# Shaping an antibody interface against D-alanyl carrier protein

The target is the D-alanyl carrier protein from Bacillota.

Target sequence: MDDIKQKVRSFLSKNKSTEQIKDDDDLFEKGFVDSLFSLQLIMYLEKEFRLRIKNKDINEDNFCSIDKIAETVTRLKKK

Starting antibody Fv, numbered sequentially along each chain: VH: QVQLQQSGAELMKPGASVKISCKATGYTSRSLVIAWVKQRPGHGLEWIGEIFIGNGNTNYNEKFKGKATFTADTSSNTAYMQLSSLTSEDSAVYYCARLEGLLGQFDYWGQGTTLTVSS VL: DIQMTQTTSSLSASLGDRVTISCRASQDIYKFLNWYQQKPDGTVKLLIYYADVLKSGVPSRFSGSGSGTDYSLTISNLEQEDIATYFCQQGFTKPRTFGGGTKLEIK

All structures and outcomes here are computed predictions, and none has been checked by experiment.

## The contacts around target L39, E29 and I58

Problem: Light-chain Y30 rests against target L39. What does Y30->M do?

Solution: Predicted affinity falls sharply, and the mutant cannot be placed reliably on the target. Methionine is hydrophobic, but its flexible chain may be a poor substitute for a broad, rigid ring.

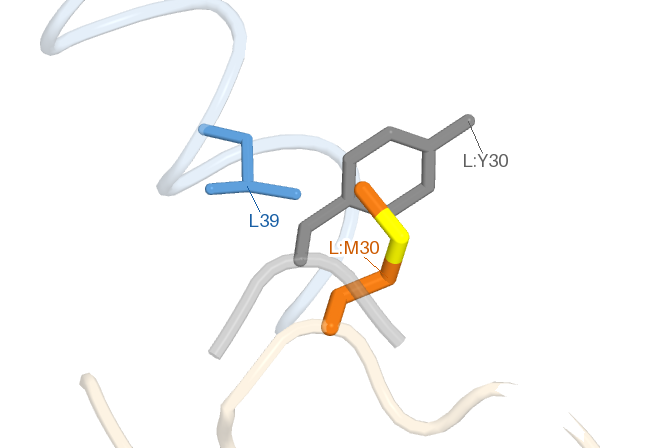
Light-chain Y30->M beside target L39, with the old side chain gray, the new one orange and the target blue. Each close-up shows one of several predicted models, with close polar atoms joined by dashes; the text counts only contacts that most of the models share.

Problem: Heavy-chain F52 lies against target E29, and the backbone of light-chain G91 hydrogen-bonds to target S35. How do F52->L and G91->L fare together?

Solution: The pair is predicted to weaken binding greatly, and no dependable complex emerges. Leucine might crowd the space around the glycine, or the lost ring might matter; the two effects cannot be separated.

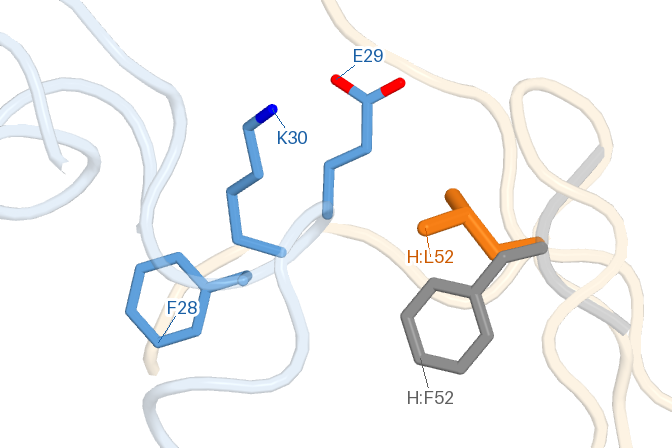
Heavy-chain F52->L, overlaid on the earlier design's pose, with target F28, E29 and K30.

Problem: Light-chain F32 covers target S35 and L39. What follows from F32->G?

Solution: This mutant is expected to be a weaker binder, and its placement is uncertain. Glycine has no side chain, so the packing supplied by the ring is presumably lost.

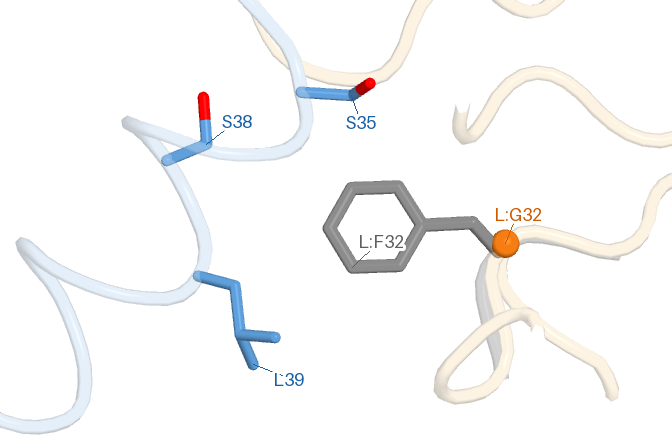
Light-chain F32->G, overlaid on the earlier design's pose, with target S35, S38 and L39.

Problem: Heavy-chain L103 touches target I58, while light-chain Y30 touches target L39. What happens with L103->Q and Y30->T?

Solution: Predicted affinity falls steeply, leaving no trustworthy pose. Both substitutions plausibly reduce the nonpolar surface offered to a hydrophobic partner, though neither can be blamed alone.

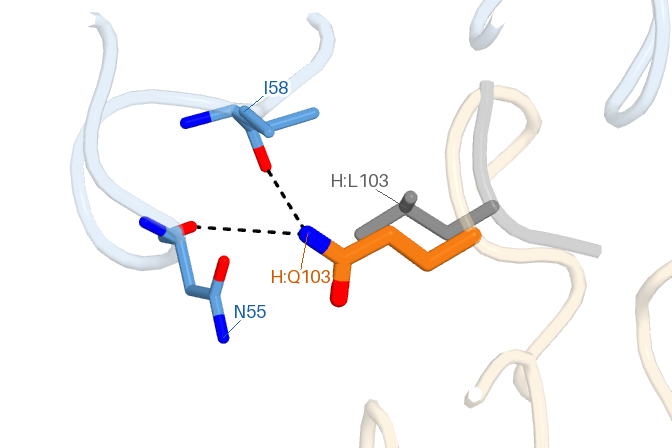
Heavy-chain L103->Q with target N55 and I58.

Problem: Heavy-chain N55 hydrogen-bonds to the backbone of target E29. Heavy-chain L102 nestles among target F28, S38, I58, N59, E60 and F63, and its backbone bonds to that serine. What comes of N55->Y with L102->I?

Solution: The mutant is far inferior by the score, and its binding geometry is unresolved. Isoleucine branches closer to the backbone and may fit the pocket poorly, but the bulky tyrosine could also be responsible.

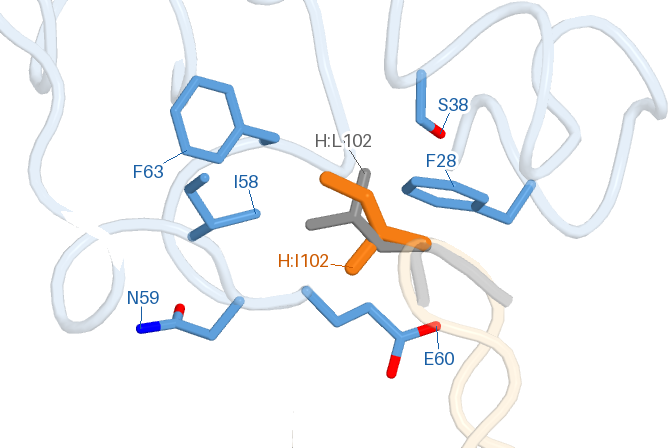
Heavy-chain L102->I with target F28, S38, I58, N59, E60 and F63.

Problem: Light-chain Y30->E puts an acid in place of the ring that meets target L39. How does the prediction respond?

Solution: A much weaker binder is expected, with no reliable pose. A charge is an unlikely partner for leucine, and together with the methionine result this suggests that the ring itself matters.

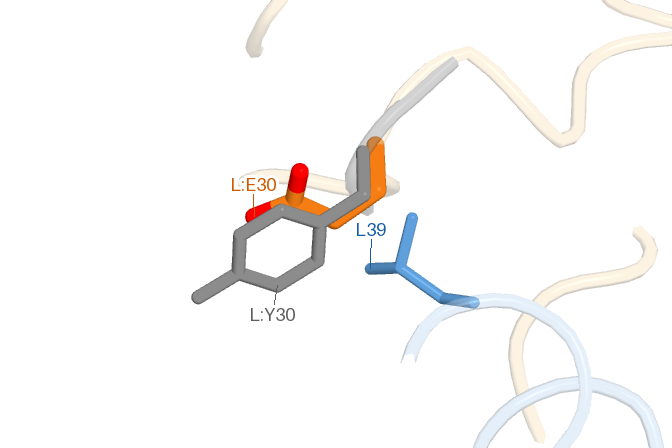
Light-chain Y30->E with target L39.

Problem: Heavy-chain F52 contacts target E29, and light-chain G91 bonds through its backbone to target S35. What about F52->K with G91->S?

Solution: Predicted affinity is about unchanged, so the starting sequence remains the best design so far. The lysine still lies against target E29 and adds a hydrogen bond to the backbone of target F28, while the serine only grazes target S35. A gain and a loss may be cancelling.

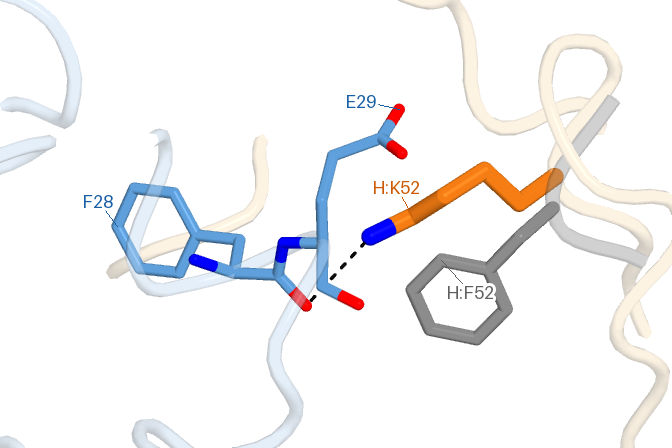
Heavy-chain F52->K with target F28 and E29.

## The loops facing target E60, N55 and S35

Problem: Heavy-chain E100 presses against target E60 and hydrogen-bonds to its backbone, bringing like charges together. Light-chain K31 brushes target N55. What is the effect of E100->F with K31->E?

Solution: The combination is predicted to weaken binding and gives no convincing pose. Any relief from repulsion may be outweighed by phenylalanine's bulk, its inability to hydrogen-bond, or the new light-chain acid.

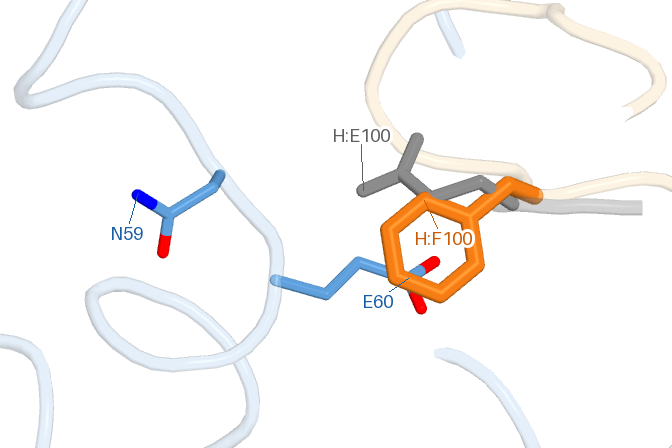
Heavy-chain E100->F with target N59 and E60.

Problem: The backbone of heavy-chain G101 hydrogen-bonds to target E60. Light-chain F92 leans on target L36 and makes a backbone hydrogen bond to target S35. Where do G101->Q and F92->L lead?

Solution: Predicted affinity rises greatly, making this the best design so far. The glutamine packs against target F28, and its backbone bonds to target S35 as well as E60. The leucine gives up the bond to target S35 but touches both L36 and L39. Elsewhere, the backbone of heavy-chain G104 gains a bond to target S35, while heavy-chain S31 and F52 lose their contacts with target E29. Fuller coverage of hydrophobic residues may explain the gain, but the credit belongs to the pair.

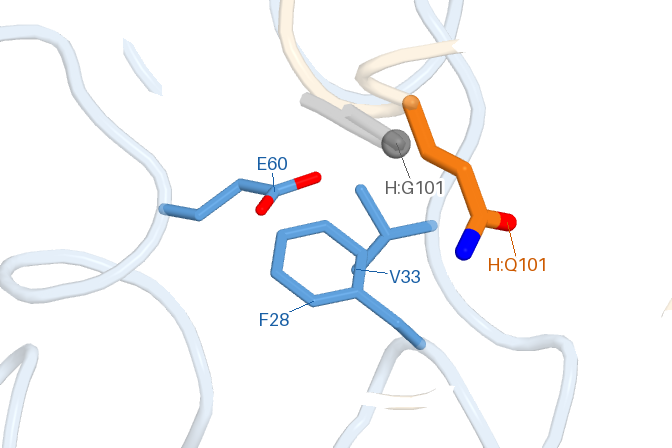
Heavy-chain G101->Q with target F28, V33 and E60.

Problem: In this new background, light-chain K31 still only skims target N55. Does K31->T matter?

Solution: It is predicted to strengthen binding and is carried forward. The threonine makes no lasting contact with the target. The backbone of light-chain Y50 gains a hydrogen bond to target N55, while that of heavy-chain Q101 loses its bond to target E60. The benefit seems indirect, and these contacts do not clearly explain it.

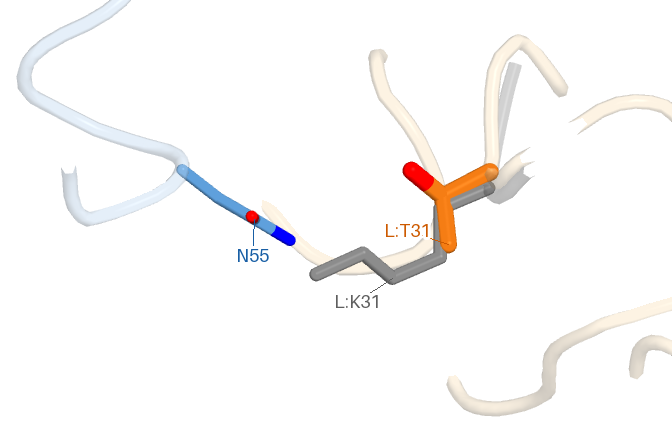
Light-chain K31->T with target N55.

Problem: Heavy-chain E100 still sits against target E60, acid beside acid, now without its hydrogen bond. What does E100->S bring?

Solution: The mutant is expected to be a stronger binder and becomes the best design so far. Serine hydrogen-bonds to target E60, and heavy-chain R98 gains a salt bridge to target E29, although heavy-chain D107 now brings its negative charge near target E60. A small, neutral hydrogen-bond donor probably turns repulsion into attraction, something the phenylalanine tried earlier cannot offer in the same way.

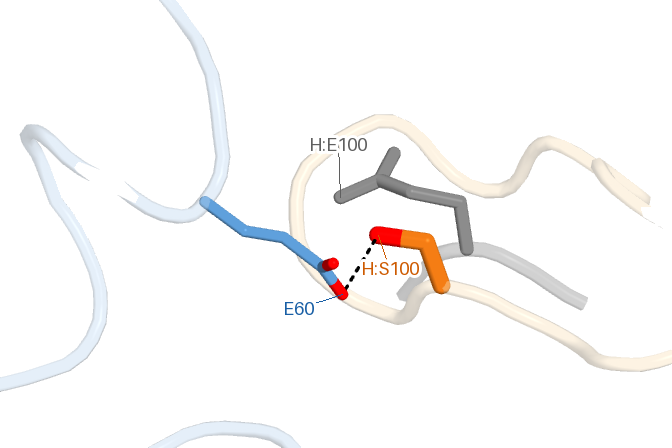
Heavy-chain E100->S with target E60.

Problem: Light-chain R96 makes only glancing contact with target S35. How does R96->Y compare?

Solution: The two designs are about level by the score, and arginine stays. The tyrosine and the backbone of light-chain L92 both hydrogen-bond to target S35, but heavy-chain Q101 and G104 lose their backbone bonds to it. The serine appears simply to exchange partners.

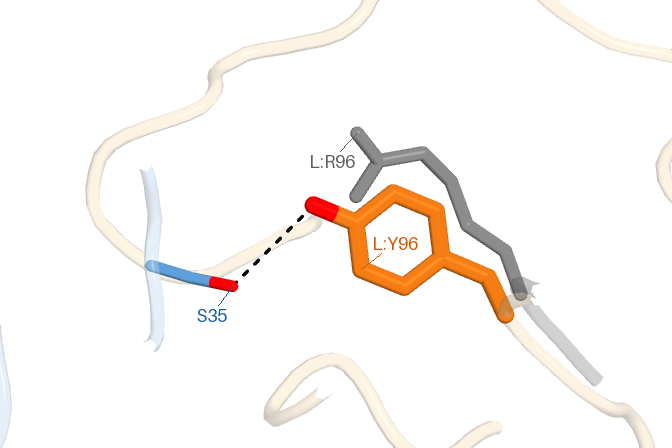
Light-chain R96->Y with target S35.

Problem: Light-chain F32 now spans target S35, S38 and L39. What results from F32->V?

Solution: Predicted affinity falls dramatically. Valine holds no steady contact, heavy-chain L102 loses touch with target F63, and the salt bridge from heavy-chain R98 to target E29 disappears. Heavy-chain D107 also leaves the vicinity of target E60. As with glycine, the likely problem is the missing ring, whose reach may help seat the neighboring loops.

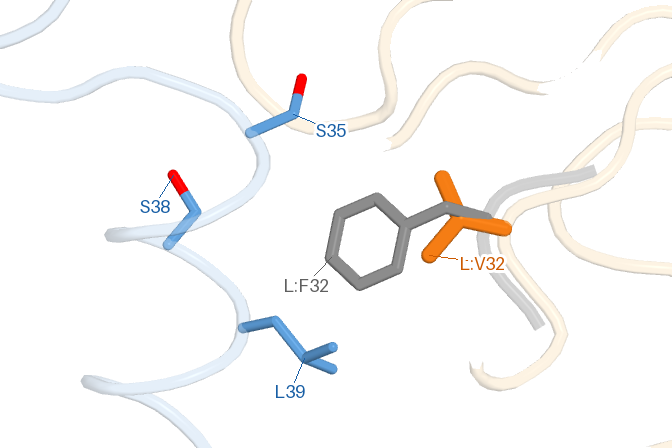
Light-chain F32->V with target S35, S38 and L39.

## The rim near target N55, D34 and E29

Problem: Light-chain T31 has no stable partner on the target. What does T31->N do?

Solution: Predicted affinity holds roughly steady, and threonine is retained. Asparagine just brushes target N55, suggesting that either small, neutral, polar residue serves here.

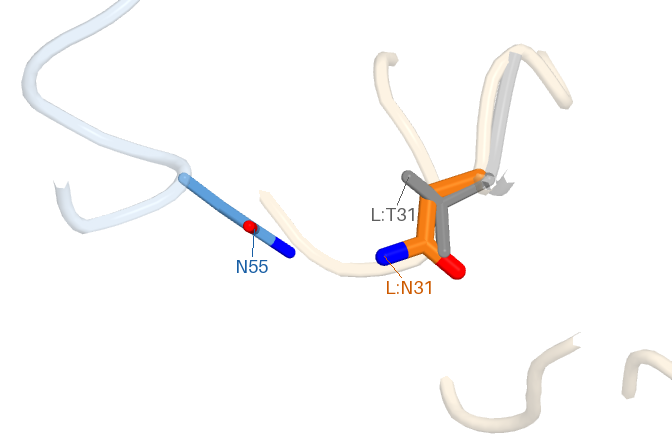
Light-chain T31->N with target N55.

Problem: Heavy-chain R30 forms salt bridges with target D26 and E60 in the starting design, but has no persistent contact in the best design so far. What happens with R30->P?

Solution: The mutant is expected to bind about as well, and is not adopted. Proline also stays clear of the target, so there is apparently little to lose or gain here.

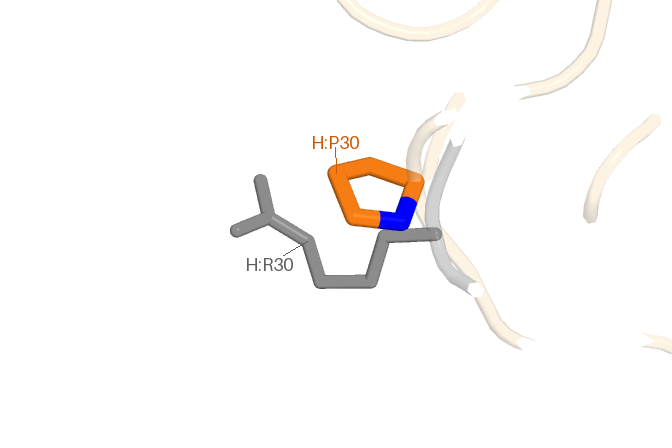
Heavy-chain R30->P, with no target residue near enough to be drawn.

Problem: Light-chain K94 lies just within reach of target D34. How does K94->R fare?

Solution: Predicted binding hardly moves, so lysine remains. Arginine does form a salt bridge with target D34, but the cost of drawing both charges out of water may offset the attraction.

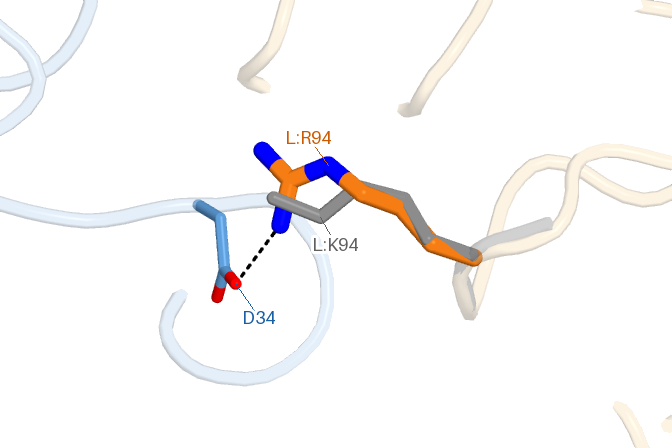
Light-chain K94->R with target D34.

Problem: Heavy-chain R30 lacks a steady partner, and heavy-chain S31 lightly touches target E29. What if R30->P is combined with S31->G?

Solution: The result is roughly a tie by the score, and neither substitution is kept. Proline grazes target E29, and the glycine backbone hydrogen-bonds to it. This peripheral bond may do little more than replace one to water.

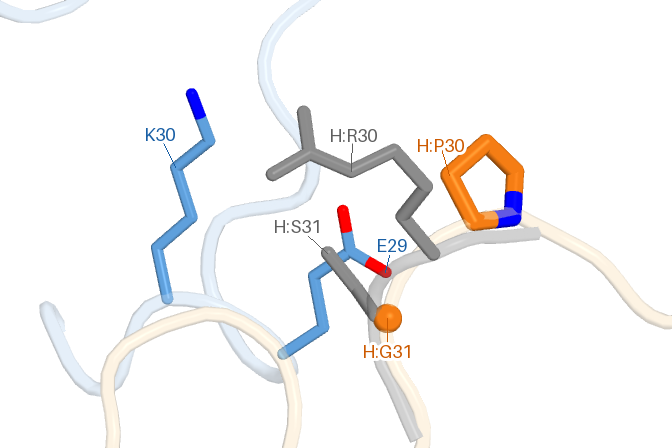
Heavy-chain R30->P and S31->G with target E29 and K30.

## The whole interface

The best design overall carries heavy-chain E100->S and G101->Q with light-chain K31->T and F92->L. It is expected to be a much stronger binder than the starting antibody.

Final sequence: VH: QVQLQQSGAELMKPGASVKISCKATGYTSRSLVIAWVKQRPGHGLEWIGEIFIGNGNTNYNEKFKGKATFTADTSSNTAYMQLSSLTSEDSAVYYCARLSQLLGQFDYWGQGTTLTVSS VL: DIQMTQTTSSLSASLGDRVTISCRASQDIYTFLNWYQQKPDGTVKLLIYYADVLKSGVPSRFSGSGSGTDYSLTISNLEQEDIATYFCQQGLTKPRTFGGGTKLEIK

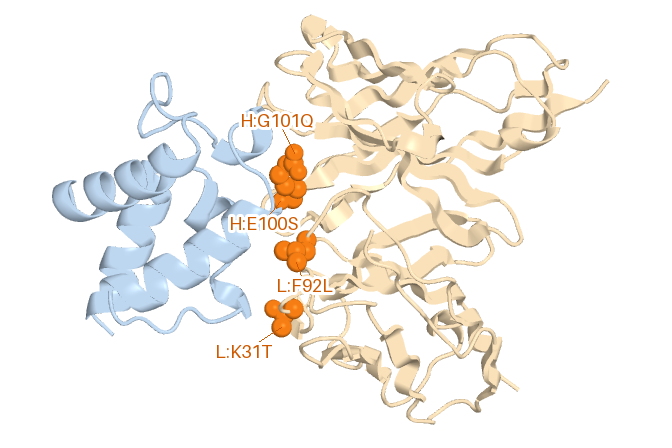
The final complex, with the target pale blue, the binder pale orange and the side chains that differ from the start shown as orange spheres.

The predictions favor a binder that covers the target's hydrophobic residues closely. Heavy-chain L102 sits among target F28, I58 and F63, flanked by heavy-chain Q101 against target F28 and heavy-chain L103 against target I58. Light-chain L92 covers target L36 and L39. These positions are changed only in pairs, so their individual worth is uncertain. The evidence is more direct for keeping aromatic rings at light-chain Y30 and F32, beside target L39.

Around this core, the predictions favor a small, neutral hydrogen-bond donor at heavy-chain position 100, facing target E60, and a small, neutral, polar residue at light-chain position 31. In the final model, heavy-chain R98 pairs with target E29 and E60, backbone groups from both chains hold target S35, and light-chain Y50, D52 and V53 surround target N55.

They argue against replacing the rings at light-chain positions 30 and 32, and against an acid at heavy-chain position 100. An extra hydrogen bond or salt bridge is not enough in itself: those added at the rim near target E29 and D34, or won by displacing other bonds, leave predicted affinity about the same.